# A nanobody against an actinomycete NUDIX protein

The target was a NUDIX domain-containing protein from Actinomycetes.

Target sequence: MRLRQAVRALILDPDDRVLLVHFDLRPRGEEEFWACPGGGLEPGEDAYAALRRELAEEVGLADPDIGPALWSKVDVWSFGDWDGQVDTCHLVRTPAFEPHPDLSRDELAAEFVTGMRWWTPTELAASDVMTSPRSLHDQLRRLLTDGVPTGPVELHGH

Starting nanobody, numbered sequentially along the chain: QVQLQESGGGSVQAGGSLTLSCAASGYTFSLYEQGWFRQAPGKENEGVAAISPSGDSTTYADSVKGRFTISRDNAKDTVYLRMNSLKPEDTAIYYCASMLLGRNLPRPIFYWGQGTQVTVSS

Computed backbone of the complex, before any changes:
């Protein structure tokens, strides 16, 4: 099984707000959801190189302090060259900053990106919004209550 | 909004040929992988063929290799399935599908057509 490798960052500011990206697929009759910034590895990149590149491009965070892997999400499909994806989320603690993408309007629109914002853990837990992973608020709660897990939590699908 | 409209289905005798077309609208077709799936009565959905966004890479189910050819025309937002040497077991509803494995998306996006019937008689 050939799995695409991807990386994401759970970006926390000093008040434990998390930076999430909004994807709005409602114009195509699907859902809207929030997710951590990140993306797929390019050939020859390790996880850290990929994440540095993605965070600079997507949210304008240069030189992130990339921490441990918190979870890996495995998605399986049968379409084209890939059989699925492993998407690994790393902790990134940072001073507060104003996020801004280095991507063009057309590039953002092609992936349905419509915004990004800081969420408090309380807001996220109380919200009806869909996230990817769906357990995002629970993973954040566990991190803040129990600390960094000894090894990344394995998540499947949704 | 997003539409995938299949056409070219119908009835044909074994050994015959058909070409399916799928016209896409409402999204940036050239960024998506395109594919064909089929579902015969009482059977599960089966991947038939897929083609990369540029058209440079194709994949086929073993049951159709050498008989079916997938192609795409990004200027017309259309994907094709040329089916030769058709057999009764190729009888199914054929679905056009698109997949975006995006740069930033945490999961792929799928679009599906409504299907077109292909019937191959002995």
């Amino acid at each position: 099984m050939r799995l695409r490798q991807a990386v994401r960052a759970l970006i926390l500011d000093p008040d434990d707000r998390v930076l999430l990206v909004h994807f709005d697929l409602r114009p195509r009759g699907e859902e809207e959801f929030w997710a951590c910034p990140g993306g797929g590895l390019e050939p020859g990149e390790d996880a850290y190189a990929a994440l540095r590149r993605e965070l600079a491009e997507e949210v304008g965070l240069a030189d992130p302090d990339i921490g441990p892997a918190l979870w890996s999400k495995v998605d399986v499909w049968s379409f084209g060259d890939w059989d699925g994806q492993v998407d690994t989320c790393h902790l990134v603690r940072t001073p507060a900053f104003e996020p801004h993408p280095d991507l063009s309007r057309d590039e953002l629109a092609a992936e349905f990106v419509t915004g990004m914002r800081w969420w408090t853990p309380t807001e996220l837990a109380a919200s009806d919004v869909m996230t990817s992973p769906r357990s995002l608020h629970d993973q954040l709660r566990r991190l803040l209550t129990d600390g960094v897990p000894t090894g990344p939590v394995e998540l499947h699908g949704h | 909004q997003v539409q995938l409209q299949e056409s070219g289905g119908g009835s044909v005798q074994a050994g015959g040929s058909l070409t399916l077309s799928c016209a896409a609208s409402g999204y940036t077709f050239s960024l998506y992988e395109q594919g064909w799936f089929r579902q015969a009565p009482g059977k599960e959905n089966e991947g038939v063929a897929a083609i990369s966004p540029s058209g440079d890479s194709t994949t086929y189910a073993d049951s159709v290799k050498g008989r079916f050819t997938i192609s795409r025309d990004n200027a017309k937002d259309t994907v094709y399935l040329r089916m030769n040497s058709l057999k009764p077991e190729d009888t199914a509803i054929y679905y056009c599908a698109s997949m975006l494995l995006g740069r930033n998306l945490p999961r792929p996006i799928f679009y599906w057509g409504q299907g077109t019937q292909v019937t191959v008689s002995s």

Every structure and outcome here is a computational prediction, and none was measured in the lab.

## CDR3 and the target's aromatic patch

The first round combined P106L and I109N in CDR3. P106 had nestled against target F23, F33, A35 and S132, its backbone hydrogen-bonded to Q85, while I109 lay against target L25, R28 and F112. Predicted affinity fell sharply, and the nanobody could not be placed reliably. Leucine may have crowded its site, or asparagine may have been too polar for its neighbors.

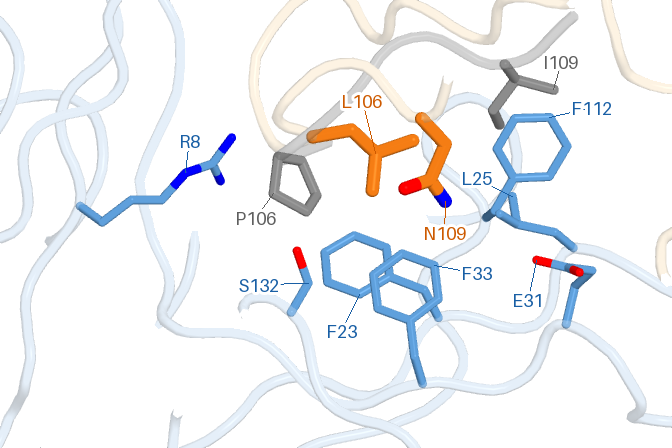
P106L and I109N near target F23, F33, L25 and F112, with old side chains gray, new ones orange and target residues blue. The close-ups each come from a single predicted structure, whose polar contacts are dashed; the text goes by what most predictions agree on, which may be fewer bonds.

Next, P106W was paired with G35Y, at a CDR1 glycine that grazed target F79. The pair came out behind in the prediction, again with an uncertain placement. Both changes added large rings, so crowding was plausible at either site.

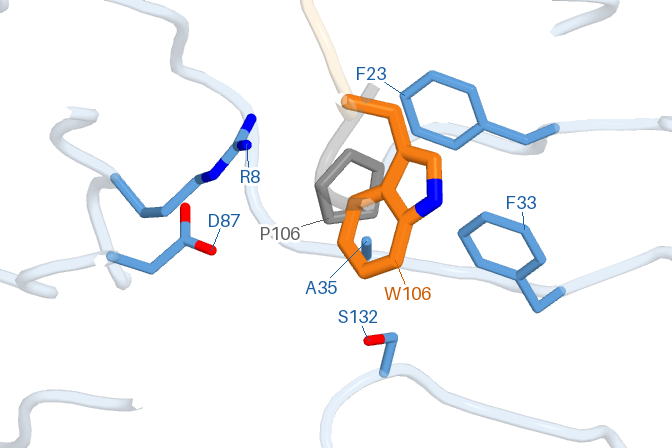
P106W among target F23, F33, A35 and S132.

T28I changed a CDR1 residue with no steady target contact, while I109V trimmed the side chain facing target L25, R28 and F112. Together they were predicted to stabilize the complex and became the working design. I28 stayed clear of the target, V109 kept target L25 and F112 but left R28, and binder L105 reached F112. A smaller hydrophobic residue may have let the loop settle, though neither change was tested alone.

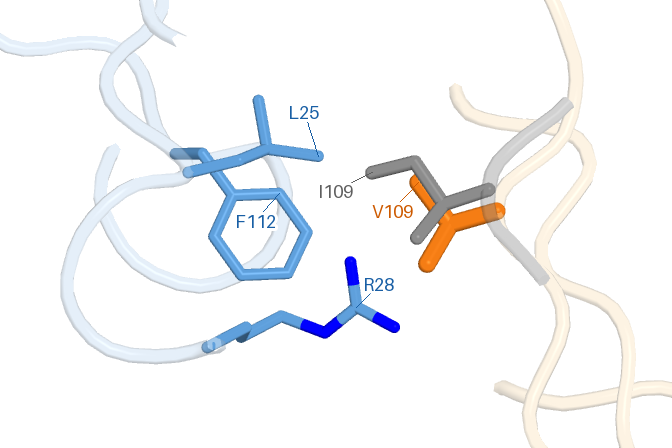
I109V beside target L25, R28 and F112.

## The acidic patch and the CDR3 stem

S57Y replaced a CDR2 serine that brushed target D81. With it came N104D, where asparagine lay against target E58 and E111 and made backbone hydrogen bonds to R8 and E111. Predicted affinity fell. Y57 hydrogen-bonded to target D81 and D104 kept the backbone bonds, but its negative charge sat near target E54, E58 and E111, making repulsion the likely cost.

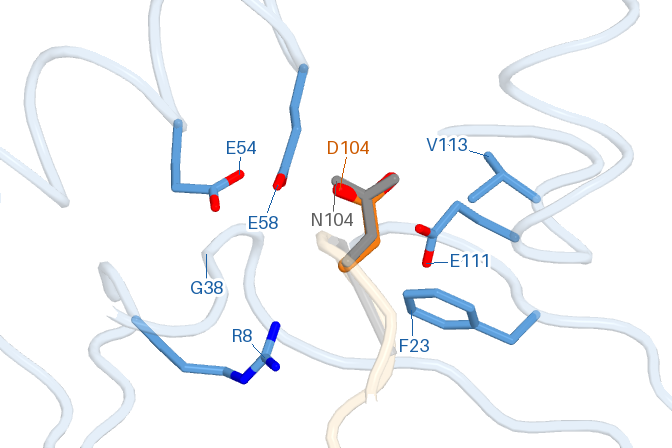
N104D near target R8, E54, E58 and E111.

M99R and L101G altered the methionine resting on target W77 and F79 and the leucine against target R4 and W77. The prediction put this design far behind, without a dependable binding arrangement. A charge against aromatic rings and a deleted side chain could each have undermined the hydrophobic cover over W77.

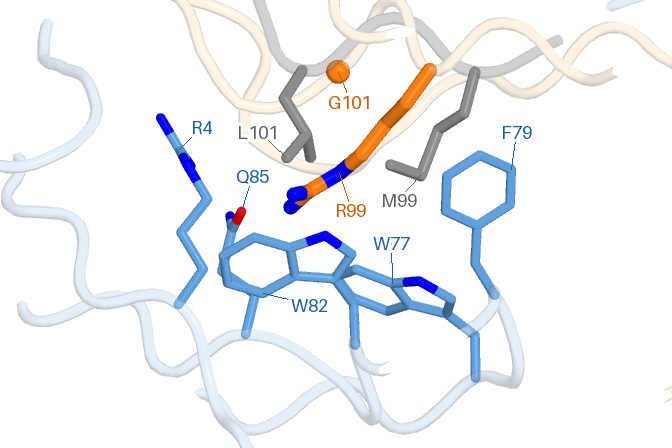
M99R and L101G near target R4, W77 and F79.

S98G, made alone, removed a side chain in only glancing contact with target F79. It was predicted to be beneficial and joined the working design. Glycine touched F79 just as lightly, so the contacts did not explain the gain; extra backbone freedom was one possibility.

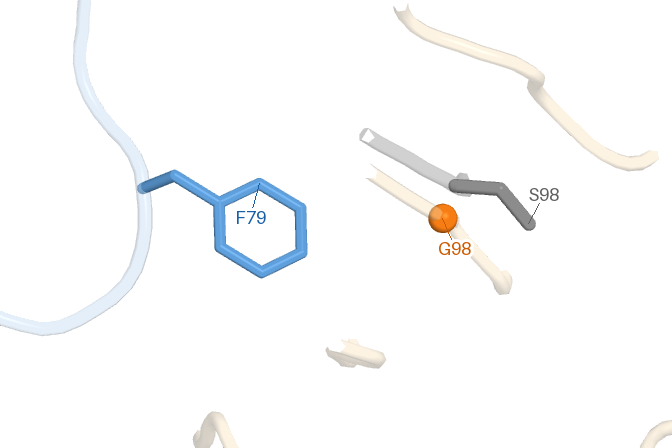
S98G beside target F79.

N104K replaced the asparagine that now lay against target F23, E58 and E111, with hydrogen bonds to R8 and E111. This single change was predicted to destabilize the complex severely. Lysine formed salt bridges with target E54, E57 and E58, but also approached target R53, and binder L105 and Y111 lost hydrogen bonds to target E111 and R28, respectively. The long, charged side chain probably disturbed the loop more than its salt bridges repaid.

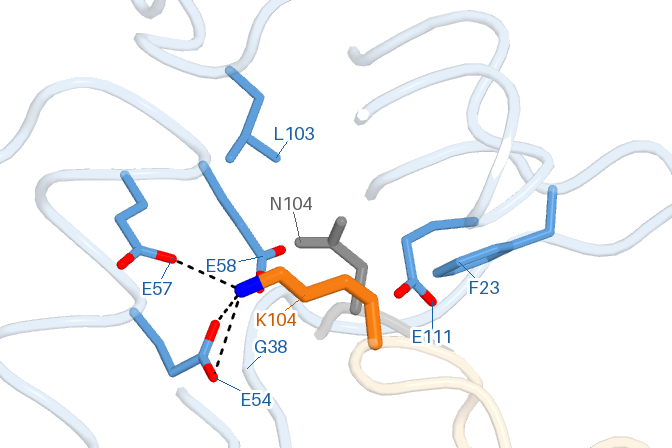
N104K among target E54, E57, E58 and E111.

Y32T changed a CDR1 tyrosine skimming target F112, and R103H changed an arginine that formed a salt bridge with target E57 while lying near R53. The pair was predicted to be neutral and was not kept. T32 made no steady contact, and binder Y111 lost its hydrogen bond to target R28. H103 gave up the salt bridge but kept a backbone bond to target E111 and added one to G40. Losing the repulsion from R53 may have offset the lost attraction.

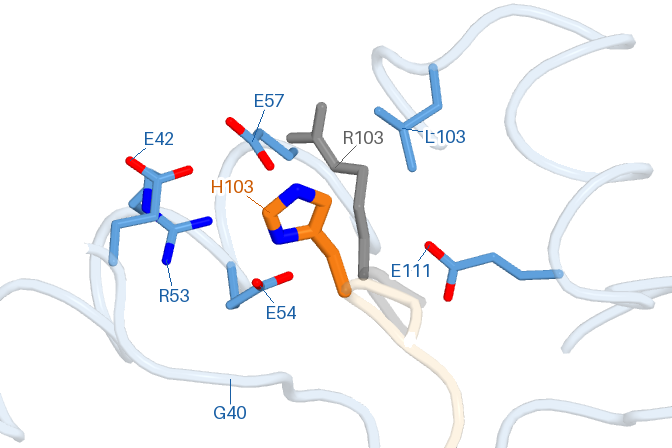
R103H near target G40, R53, E57 and E111.

## Around target F112

L100T and G102A came next. L100 had only grazed target A110 and F112, and G102 had made a backbone hydrogen bond to target R4. Predicted affinity dropped steeply. Both new residues pressed against target F112, A102 also met E111, and binder M99 lost target W77. The added contacts may have come from displacing the loop.

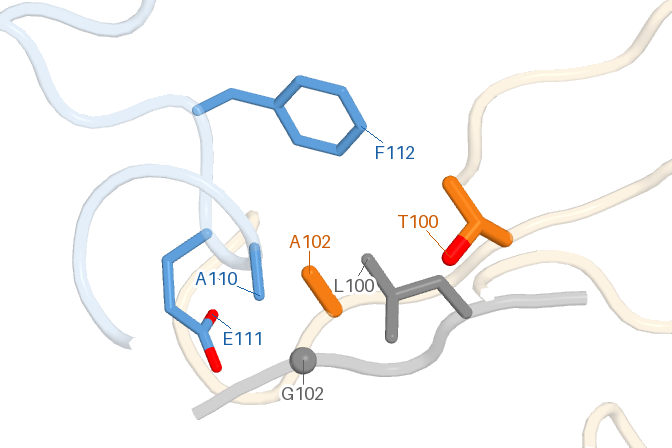
L100T and G102A beside target A110, E111 and F112.

The same leucine was changed in L100M, alongside F110Q. F110 had covered target W77 and F79, with a backbone hydrogen bond to R28. This pair was predicted to be strongly deleterious. M100 lay against target F112, while Q110 retained only a faint touch on W77. Lost aromatic packing was a likely cause, though methionine may have contributed.

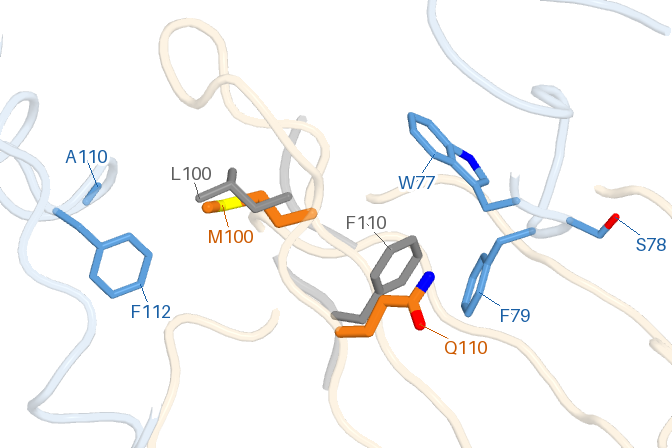
L100M and F110Q near target W77, F79 and F112.

## The CDR3 tip

G98S restored the serine beside target F79, and P106S replaced the proline seated against target F23, F33, A35 and S132. The design came out far behind in the prediction. S98 still grazed F79, but S106 made only loose contacts and lost the backbone bond to target Q85, while binder N104 lost its bond to target R8. Besides undoing the earlier gain, the pair probably left the aromatic patch poorly filled.

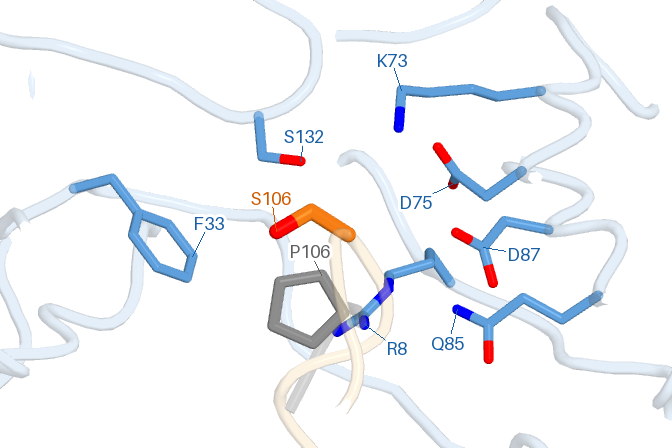
P106S near target R8, F33, Q85 and S132.

N104V and P106V then replaced the asparagine against target F23, E58 and E111 and that same proline. Predicted affinity rose, and both entered the working design. V104 kept those neighbors and the backbone bonds to target R8 and E111. V106 lay against target R8, F23 and F33 and preserved the bond to Q85. Compact, uncharged side chains seemed to suit both sites, although the credit could not be divided.

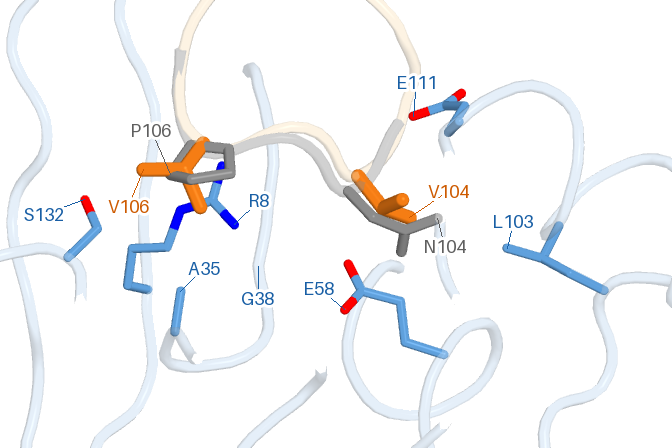
N104V and P106V near target R8, A35, E58 and E111.

## The flanks of CDR3

L101F enlarged the residue against target R4 and W77, while V109T put a hydroxyl on the residue touching target F112. The pair was predicted to destabilize the complex greatly, and no reliable placement emerged. The ring may have been too bulky, or threonine, like asparagine earlier, too polar.

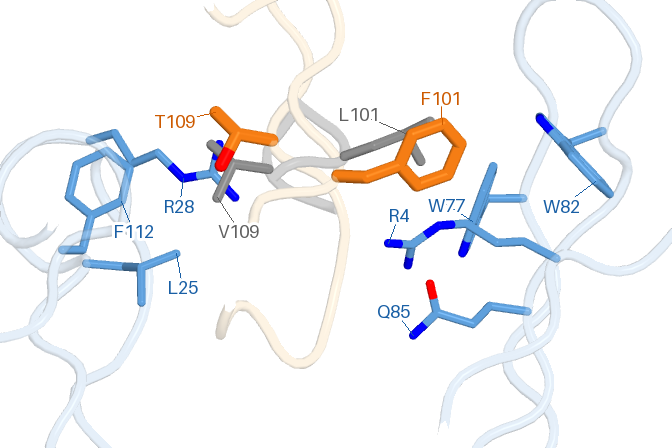
L101F and V109T near target R4, W77, L25 and F112.

G102L, on its own, added a side chain where glycine now only brushed target R4 and E111. It fell far behind in the prediction. Leucine pressed on target E111 and F112, binder R103 traded its salt bridge with target E107 for one with E54, and binder V106 lost target R8. As with alanine, a side chain here apparently shifted the loop.

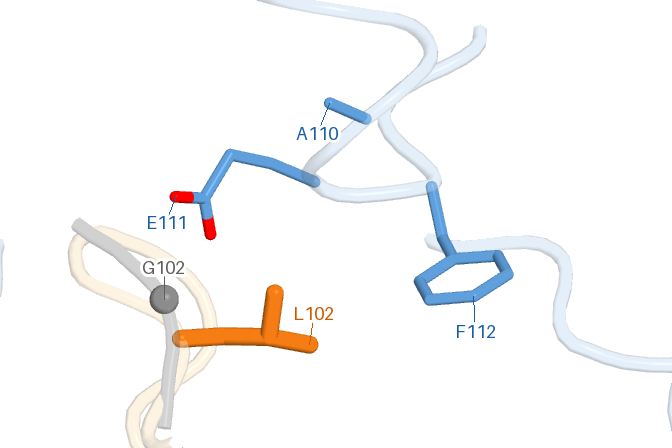
G102L beside target A110, E111 and F112.

M99L changed the methionine on target W77 and F79, and Y111G removed a tyrosine that lay against target R28 and hydrogen-bonded to it. Predicted affinity fell a long way, and the placement became uncertain. Losing the tyrosine could have been responsible, as could leucine's branched shape.

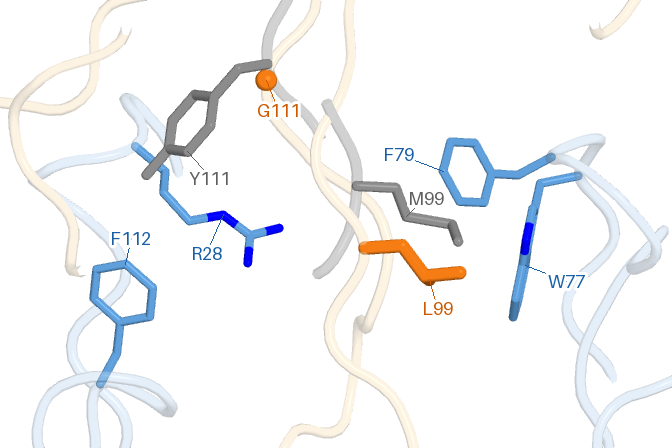
M99L and Y111G near target R28, W77 and F79.

L100I swapped a leucine in marginal contact with target A110 for its isomer. Even alone, it was predicted to be highly deleterious. Isoleucine made no steady target contact, which hardly explained so large an effect. Since threonine and methionine had also appeared in poorly rated designs, leucine may have helped shape the loop.

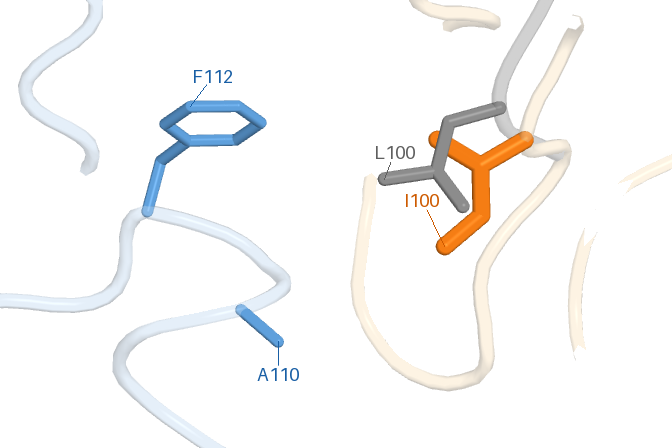
L100I near target A110 and F112.

## What the target wants

The best design carried T28I, S98G, N104V, P106V and I109V. It came out far ahead of the start in the prediction, with a confidently modelled interface.

Final sequence: QVQLQESGGGSVQAGGSLTLSCAASGYIFSLYEQGWFRQAPGKENEGVAAISPSGDSTTYADSVKGRFTISRDNAKDTVYLRMNSLKPEDTAIYYCAGMLLGRVLVRPVFYWGQGTQVTVSS

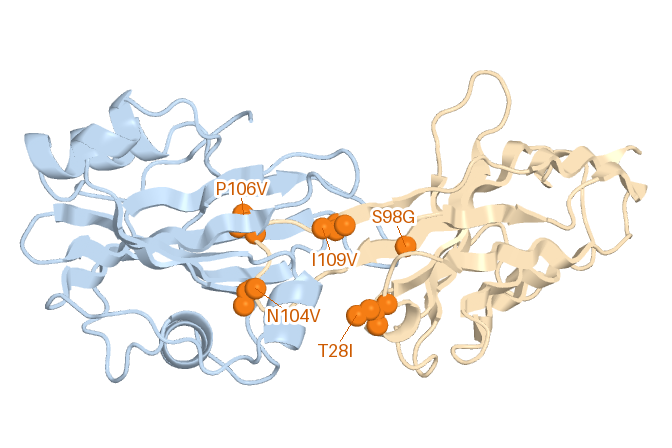
The final complex, with the target pale blue, the binder pale orange and side chains that differ from the start as orange spheres.

The predictions favored hydrophobic cover over target W77 and F79, supplied by binder M99, L101, P108 and F110, with binder E33, F37 and A50 also bordering F79. At the CDR3 tip, they favored compact, uncharged residues at 104 and 106, with the backbone of 104–106 hydrogen-bonded to target R8, E111 and Q85. Binder L105 and V106 met target F23, V109 supplied a small hydrophobic contact with target F112, and Y111 engaged target R28.

Single changes supported glycine at binder positions 98 and 102 and leucine at 100, and argued against lysine at 104 despite its salt bridges. Paired changes argued more tentatively against aspartate at 104, bulky or polar residues at 106, polar ones at 109, and replacing M99, L101, F110 or Y111. Overall, the predictions favored preserving the fit of CDR3 over adding contacts to it.